A tryptophan sits on a strand of the target, dihydroorotate dehydrogenase, in a site it shares with tyrosines, glutamates and a loop bearing serines. The binder facing it is a nanobody.

Target sequence: MSKLSLIYVTVANLDEAKKIAKFLVTEKKVACANILPGATSIYHWEGKLEETTECVLIAKTKTSLVDDVITVVKKLHSYSCPCIVSLSIDNGNPDFLAWIEKETIKN

Starting nanobody: QVQLVESGGGLVQAGGSLRLSCAASGITFSLATMAWYRQDPGKQRALVARIKSDGSILYDDSVKGRFTISRDNAKNTVHLQMNSLKPEDTAVYYCNAQGWFSSREYWGQGTQVTVSS

This is the structural model for those sequences.
Amino acid sequence: MSKLSLIYVTVANLDEAKKIAKFLVTEKKVACANILPGATSIYHWEGKLEETTECVLIAKTKTSLVDDVITVVKKLHSYSCPCIVSLSIDNGNPDFLAWIEKETIKN
Amino acid sequence: QVQLVESGGGLVQAGGSLRLSCAASGITFSLATMAWYRQDPGKQRALVARIKSDGSILYDDSVKGRFTISRDNAKNTVHLQMNSLKPEDTAVYYCNAQGWFSSREYWGQGTQVTVSS
């Protein structure tokens, strides 16, 4: 069984998140993606505590495709240093996990 | 306090050129994504060109080959060289800066570009 990963991305707005997600799914670099609008982001920047709104994009793919997904997302993303991180999927519904492998390109 | 100040707009005949400039202050400019947007009356602002801190560039398809975005990190300026101008390019153009890793963004006041036939 191929190792699988979630990819967690923060995105400036819904339109950008949709463009990224649609590209990744169309190219079969990820099997699917969820977009969660309305994330409140809290961080220090330029010496200030900032509070802004973002979208969270969560993609599901083979671990072997993660580096390619990171490269593609960096190109499409408006941020100069976007949050793009991966988390291992250790277990899950076997039918769904098999579907992820089926719906992603071989590399 | 972050300020973005555009200049270089004006009236030009079709086929002509303009160079827009945006001077930024109050931001770590070398880390920001800089962009130009345009706004037509009654519409939302639309991306024209964007340049990231690493120099990577994106253009709207309608301006590819005619417009060139550039940045000068030493002077904290971003420019839009607009060549082969068409009447359809008539709009208010806005300078935009976006944070290095987040949705924090800043806007200039806008500069009018008018292209006469």

All structures and binding outcomes here are computed predictions, untested by experiment. Each step edits the incumbent, the best binder so far. Numbering runs sequentially along each chain and follows no antibody scheme.

Problem: In the binder, Ser53 of CDR2 hydrogen-bonds to target Ser80, while Trp100 of CDR3 rests against target Trp45, Ser80 and Cys81, pairing backbones with the last two. Do Ser53 to Tyr and Trp100 to Tyr leave binding intact?

Solution: No, predicted binding is severely impaired. No reliable pose emerges. Crowding at position 53 or loss of the broad tryptophan ring could be responsible.

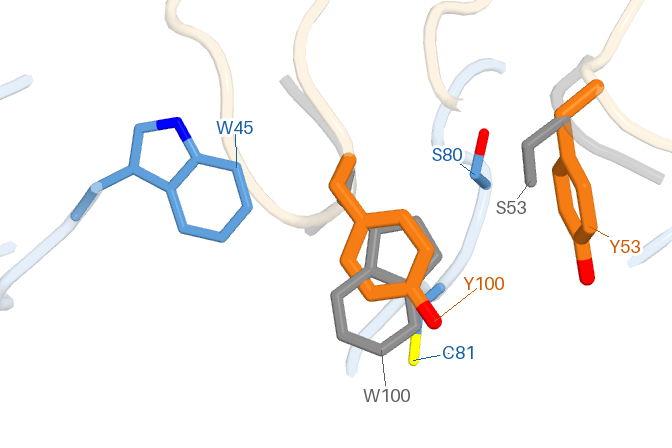
Ser53 to Tyr and Trp100 to Tyr, with old side chains gray, new ones orange, and target Trp45, Ser80 and Cys81 blue. Only one of the repeated predictions is pictured each time, with dashes for its possible hydrogen bonds; some don't hold up in repeat predictions, and the text doesn't count them.

Problem: This step pairs Trp100 to Ile with Ser102 to Trp, replacing the ring against target Trp45 and a CDR3 serine that hydrogen-bonds to target Tyr43. Can you tell whether this damages the interface?

Solution: Yes, binding is expected to suffer greatly. The binder cannot be placed with confidence. Isoleucine may cover too little surface, or the new tryptophan may not fit.

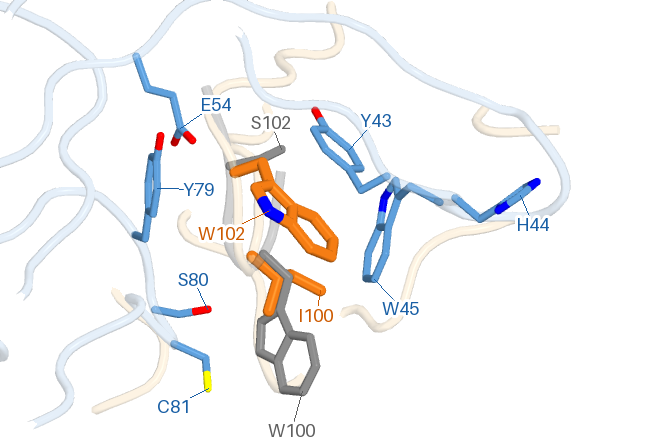
Trp100 to Ile and Ser102 to Trp, with target Tyr43, Trp45 and Cys81.

Problem: Binder Thr33, in CDR1, hydrogen-bonds to target Ser78 and Ser80, and Lys52, in CDR2, to the target backbone at Lys74 and His77. Is Thr33 to Ser with Lys52 to Arg neutral for binding?

Solution: Yes, about neutral in the prediction, and the incumbent stays. Ser33 keeps only the Ser78 bond, while Arg52 reaches the backbone of target Lys75 and His77 and touches Ser80. Similar chemistry probably lets them do similar work.

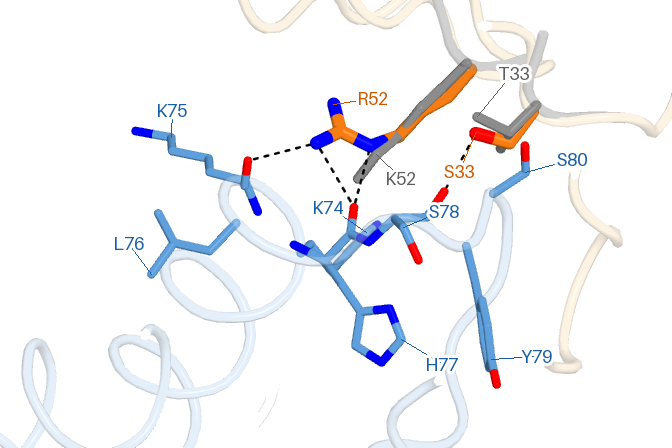
Thr33 to Ser and Lys52 to Arg, beside target Lys74 through Ser80.

Problem: Binder Thr28, in CDR1, hydrogen-bonds to target Glu46. Ser103, in CDR3, touches target Ala12 and bonds to Thr52, Thr53 and Tyr79. Might Thr28 to Ile with Ser103 to Thr make a weaker binder?

Solution: Yes, a far weaker one is predicted, with no dependable pose. Isoleucine removes a hydroxyl and threonine adds a branch among close neighbours, so either could be at fault.

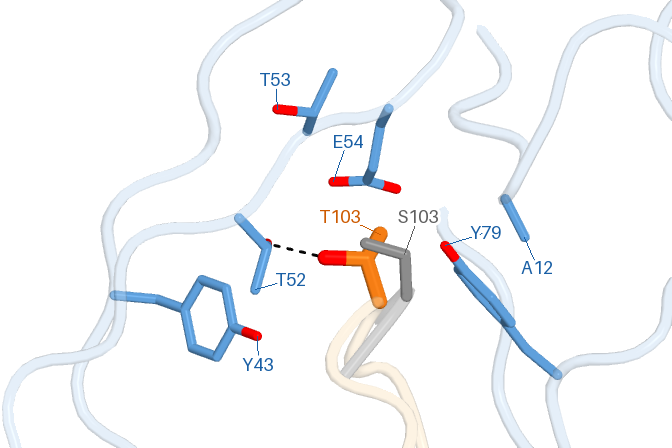
Ser103 to Thr, with target Ala12, Thr52, Thr53 and Tyr79.

Problem: Binder Ala32, in CDR1, only grazes target Ser80, whereas Lys52 bonds to the backbone of target Lys74 and His77. Do Ala32 to Gly and Lys52 to Asn leave binding intact?

Solution: Yes, modelled binding is essentially untouched, and neither edit is kept. Asn52 has no lasting contact, and the pose shifts. CDR1 gives up its bonds to target Glu46, but binder Phe29 replaces Leu31 against target Trp45, and new backbone bonds reach target Ser78 and Ser80. These gains may offset the losses.

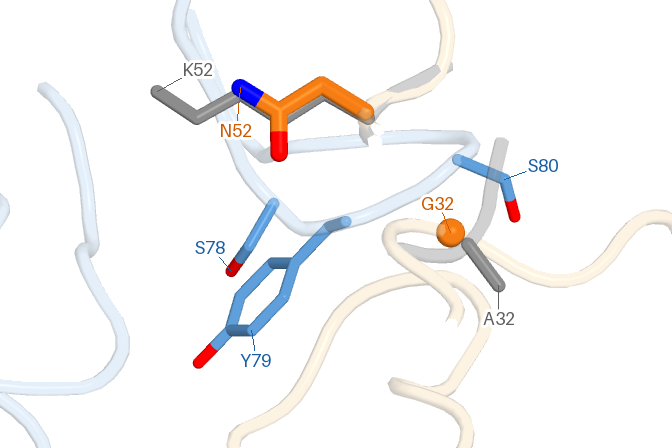
Ala32 to Gly and Lys52 to Asn near target Ser78, Tyr79 and Ser80, with the old binder laid onto the new pose.

Problem: Ser53 to Thr alters a hydrogen-bond partner of target Ser80, and Ser103 to Asn alters the residue among target Ala12, Thr52, Thr53 and Tyr79. Would you say these edits damage the interface?

Solution: No, they are predicted to benefit binding, and both enter the incumbent. Thr53 keeps its bonds and adds packing against Ser80. Asn103 keeps the serine's partners and also bonds to the Ala12 backbone, plausibly because its amide reaches farther. Binder Thr33 and Gln98 lose bonds to target Ser78. This step alone cannot divide the credit.

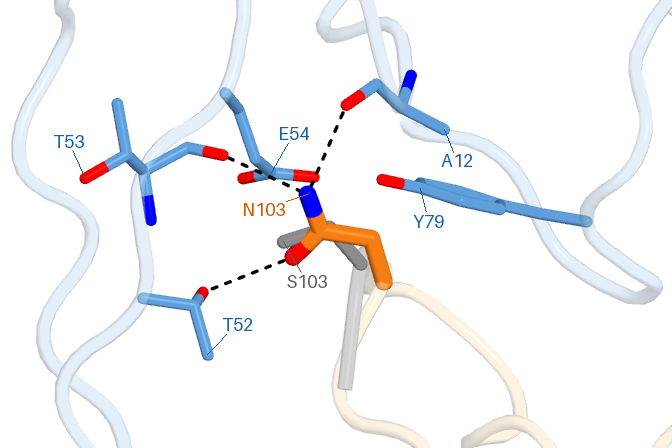
Ser103 to Asn, with target Ala12, Thr52, Thr53 and Tyr79.

Problem: Binder Ile27, in CDR1, scarcely reaches target Glu46, while Trp100 lies against target Trp45, Ser80 and Cys81. Is Ile27 to Asn with Trp100 to Tyr a neutral change?

Solution: No, it is computed to be highly detrimental, leaving no trustworthy pose. Suspicion grows that the large tryptophan ring is needed, since each variant lacking it fares badly, though always alongside another edit.

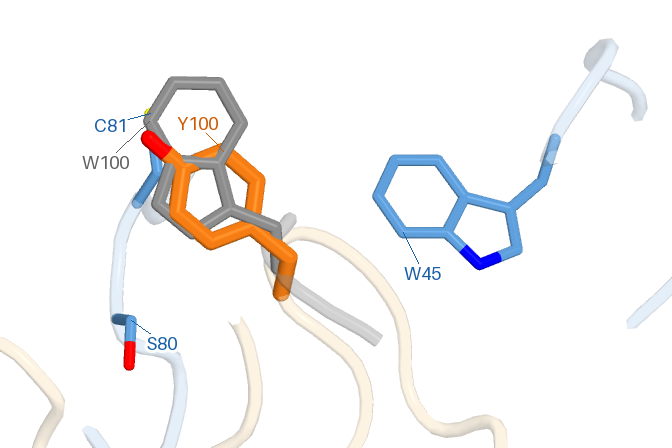
Trp100 to Tyr, with target Trp45, Ser80 and Cys81.

Problem: Binder Tyr106, at the end of CDR3, just brushes target Trp45 and Glu50. Might Tyr106 to Arg weaken binding?

Solution: The predicted binding is in fact far stronger, and Arg106 joins the incumbent. It makes no persistent target contact. Elsewhere, binder Thr33 gains bonds to the backbone of target Ser78 and Ser80, while binder Thr28 and Lys52 lose some contacts. A positive charge may suit the site's glutamates, but the contacts do not explain so large a gain.

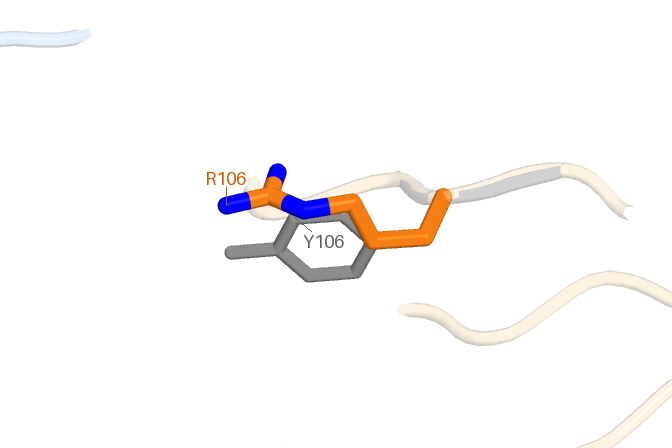
Tyr106 to Arg, with the old binder laid onto the new pose and no target residue near enough to draw.

Problem: Binder Thr33 now nestles against target Ser78 and hydrogen-bonds to both it and Ser80. Does Thr33 to Tyr leave binding intact?

Solution: No, it sharply impairs predicted binding, and no convincing pose remains. Given that serine was tolerated here, the likely trouble is a ring too large to sit so close to the target loop.

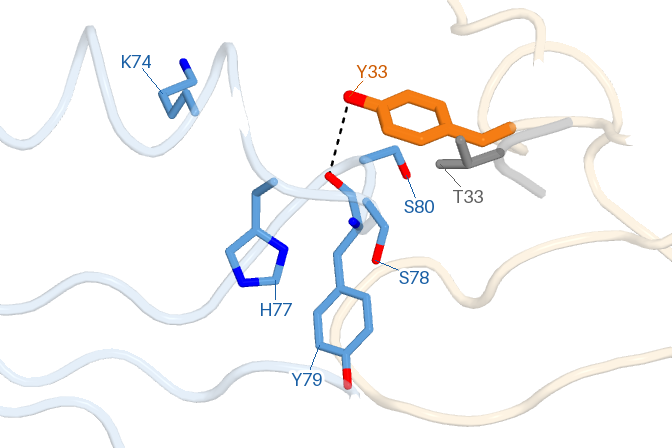
Thr33 to Tyr, with target Ser78, Tyr79 and Ser80.

Problem: In CDR3, Phe101 leans on target Tyr43 and Trp45, and Ser102 touches and hydrogen-bonds to that same tyrosine. Can you tell whether Phe101 to Leu with Ser102 to Asn damages the interface?

Solution: Yes, binding is expected to suffer, so the incumbent stands. Leu101 touches target Cys81 in place of the aromatic pair. Asn102 stays against Tyr43 but bonds to target Glu54 instead. Lost contact between rings is a plausible cause, though the edits are not separated.

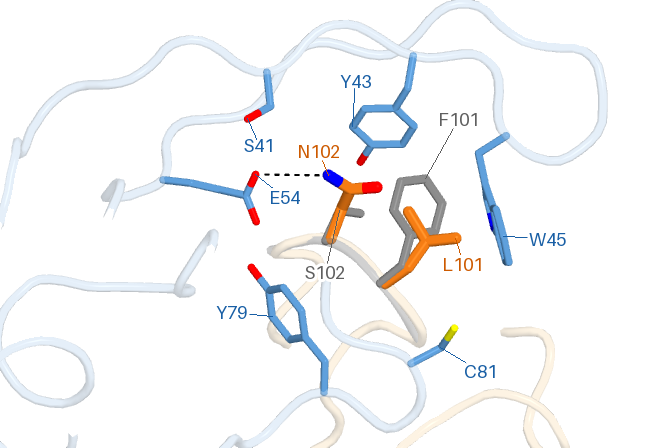
Phe101 to Leu and Ser102 to Asn, with target Tyr43, Trp45, Glu54 and Cys81.

Problem: Binder Asn103 hydrogen-bonds to the backbone of target Ala12 and Thr53, and through its own backbone to target Tyr79. Is the reversal, Asn103 to Ser, neutral for binding?

Solution: No, it is strongly detrimental in the prediction. Serine loses the Ala12 bond, and binder Arg50, Thr53 and Arg104 each lose contact too. This lone edit shows that asparagine matters, probably because its longer side chain bridges separate stretches of target backbone.

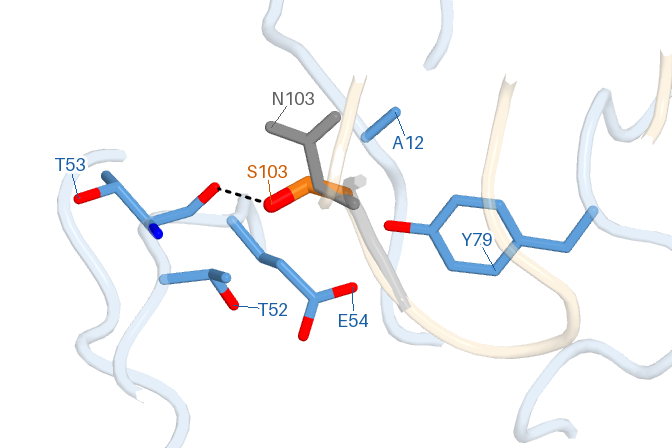
Asn103 to Ser, with target Ala12, Thr53, Glu54 and Tyr79.

Problem: Binder Leu31, in CDR1, rests on target Trp45, and Ser102 hydrogen-bonds to target Tyr43. Do you suppose Leu31 to Lys with Ser102 to Lys makes a weaker binder?

Solution: No, a stronger one is predicted, and both edits are carried forward. Lys31 still rests on Trp45. Lys102 lies along target Ser41 and Tyr43 and forms a salt bridge with Glu54, while binder Asn103 gains a backbone bond to target Thr52. Lysine's long stem and charged tip seem well matched to a ring beside an acid, although either edit could contribute.

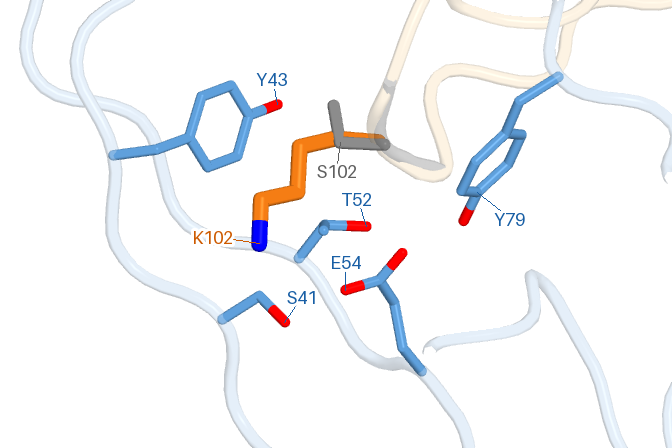
Ser102 to Lys, with target Ser41, Tyr43 and Glu54.

Problem: Binder Arg50, in CDR2, hydrogen-bonds to the backbone of target Lys75, Leu76 and His77, where a helix ends. Gln98, in CDR3, touches target Ser78 and Tyr79. Do Arg50 to His and Gln98 to Trp leave binding intact?

Solution: No, modelled binding is badly impaired, with no credible pose. Histidine probably lacks the reach and charge to engage the helix's carbonyl groups, and tryptophan may crowd the loop.

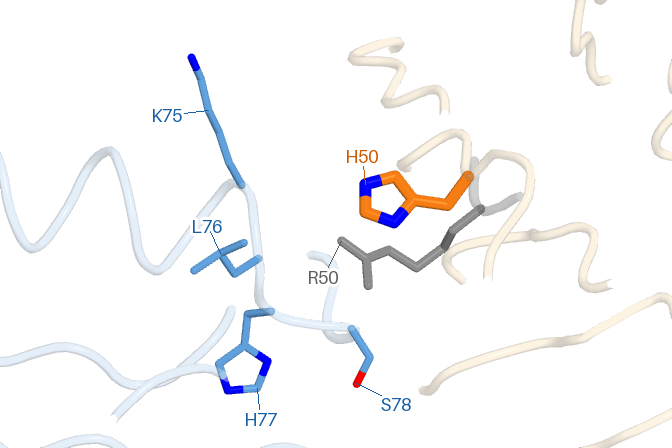
Arg50 to His, with target Lys75, Leu76, His77 and Ser78.

Problem: The amide of binder Asn103 bonds to the backbone of target Ala12 and Thr53. Would you say Asn103 to Asp damages the interface?

Solution: Yes, predicted binding suffers heavily, and the binder's placement becomes uncertain. Aspartate has nearly the same shape, but its side chain cannot donate hydrogen bonds to backbone carbonyls. Its charge may also be repelled by target Glu54.

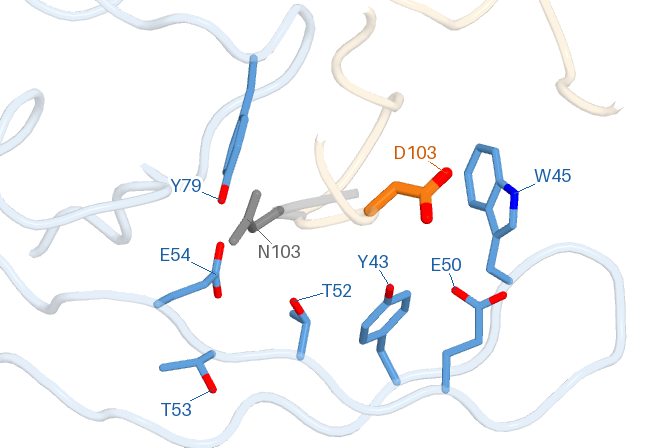
Asn103 to Asp laid onto the earlier pose, with target Thr52, Thr53, Glu54 and Tyr79.

Problem: Binder Thr53 touches and hydrogen-bonds to target Ser80, while Lys102 spans target Ser41, Tyr43 and Glu54. Is Thr53 to Val with Lys102 to Arg a neutral change?

Solution: No, it is computed to be detrimental. Val53 keeps the packing and backbone bond but lacks the hydroxyl's bond to Ser80. Arg102 keeps the salt bridge but loses touch with Ser41. Either loss might account for the decline.

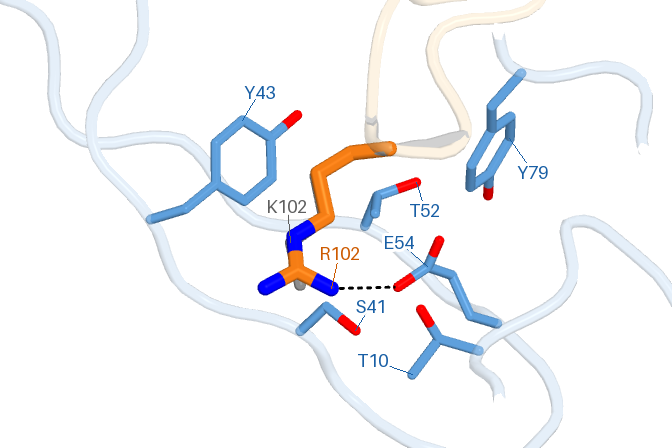
Lys102 to Arg, with target Ser41, Tyr43 and Glu54.

Problem: Binder Lys102 pairs with target Glu54, and Asn103 bonds to target Ala12, Thr52, Thr53 and Tyr79. Might Lys102 to Ser with Asn103 to Ser make a weaker binder?

Solution: Yes, far weaker by prediction, and the incumbent stays. No reliable pose is found, even though the starting design has both serines. Losing the salt bridge probably compounds the cost already seen for Asn103 to Ser.

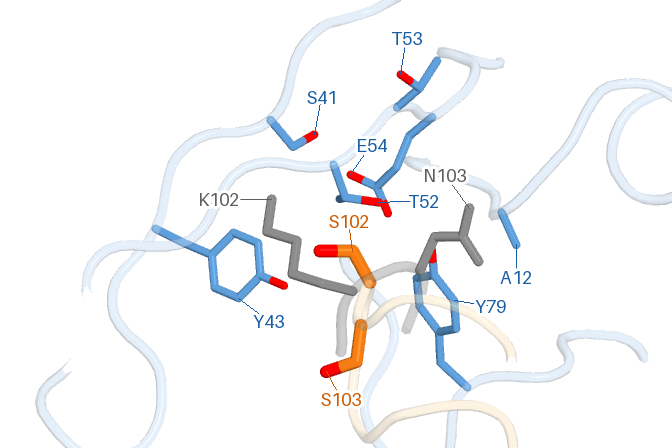
Lys102 to Ser and Asn103 to Ser laid onto the earlier pose, with target Ala12, Tyr43, Thr53 and Glu54.

The best design overall carries Leu31 to Lys, Ser53 to Thr, Ser102 to Lys, Ser103 to Asn and Tyr106 to Arg. Its interface is confidently modelled, and its predicted binding is far better than at the start.

Final nanobody: QVQLVESGGGLVQAGGSLRLSCAASGITFSKATMAWYRQDPGKQRALVARIKTDGSILYDDSVKGRFTISRDNAKNTVHLQMNSLKPEDTAVYYCNAQGWFKNRERWGQGTQVTVSS

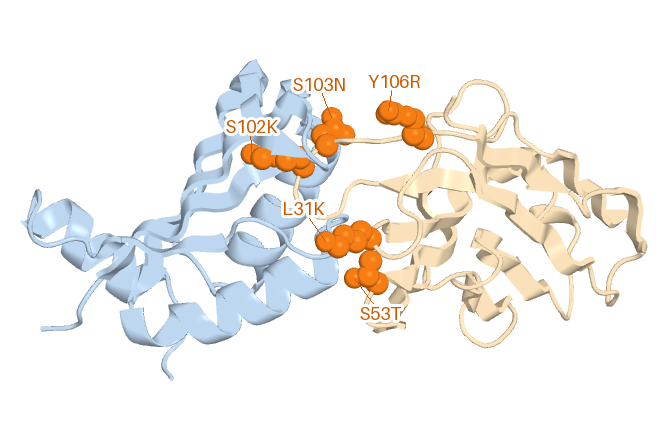
The final complex, with the target pale blue, the binder pale orange, and side chains that differ from the start as orange spheres.

Against this target, the predictions favor a CDR3 that combines rings with well-placed polar groups. Binder Trp100 and Phe101 cover target Trp45, Tyr43 and Cys81, and Lys102 reaches target Glu54, though the evidence for each comes from paired edits. Single edits support Asn103, whose neutral amide bonds to target backbone, and Arg106, whose benefit has no clear structural explanation.

Along the target stretch from Lys74 to Ser80, the predictions favor small hydroxyl-bearing side chains at binder positions 33 and 53, and probably a long hydrogen-bond donor such as Arg50, while position 52 is more forgiving. They argue against a bulky ring at 33, serine or aspartate at 103 and, less certainly, smaller replacements for the aromatic residues at 100 and 101.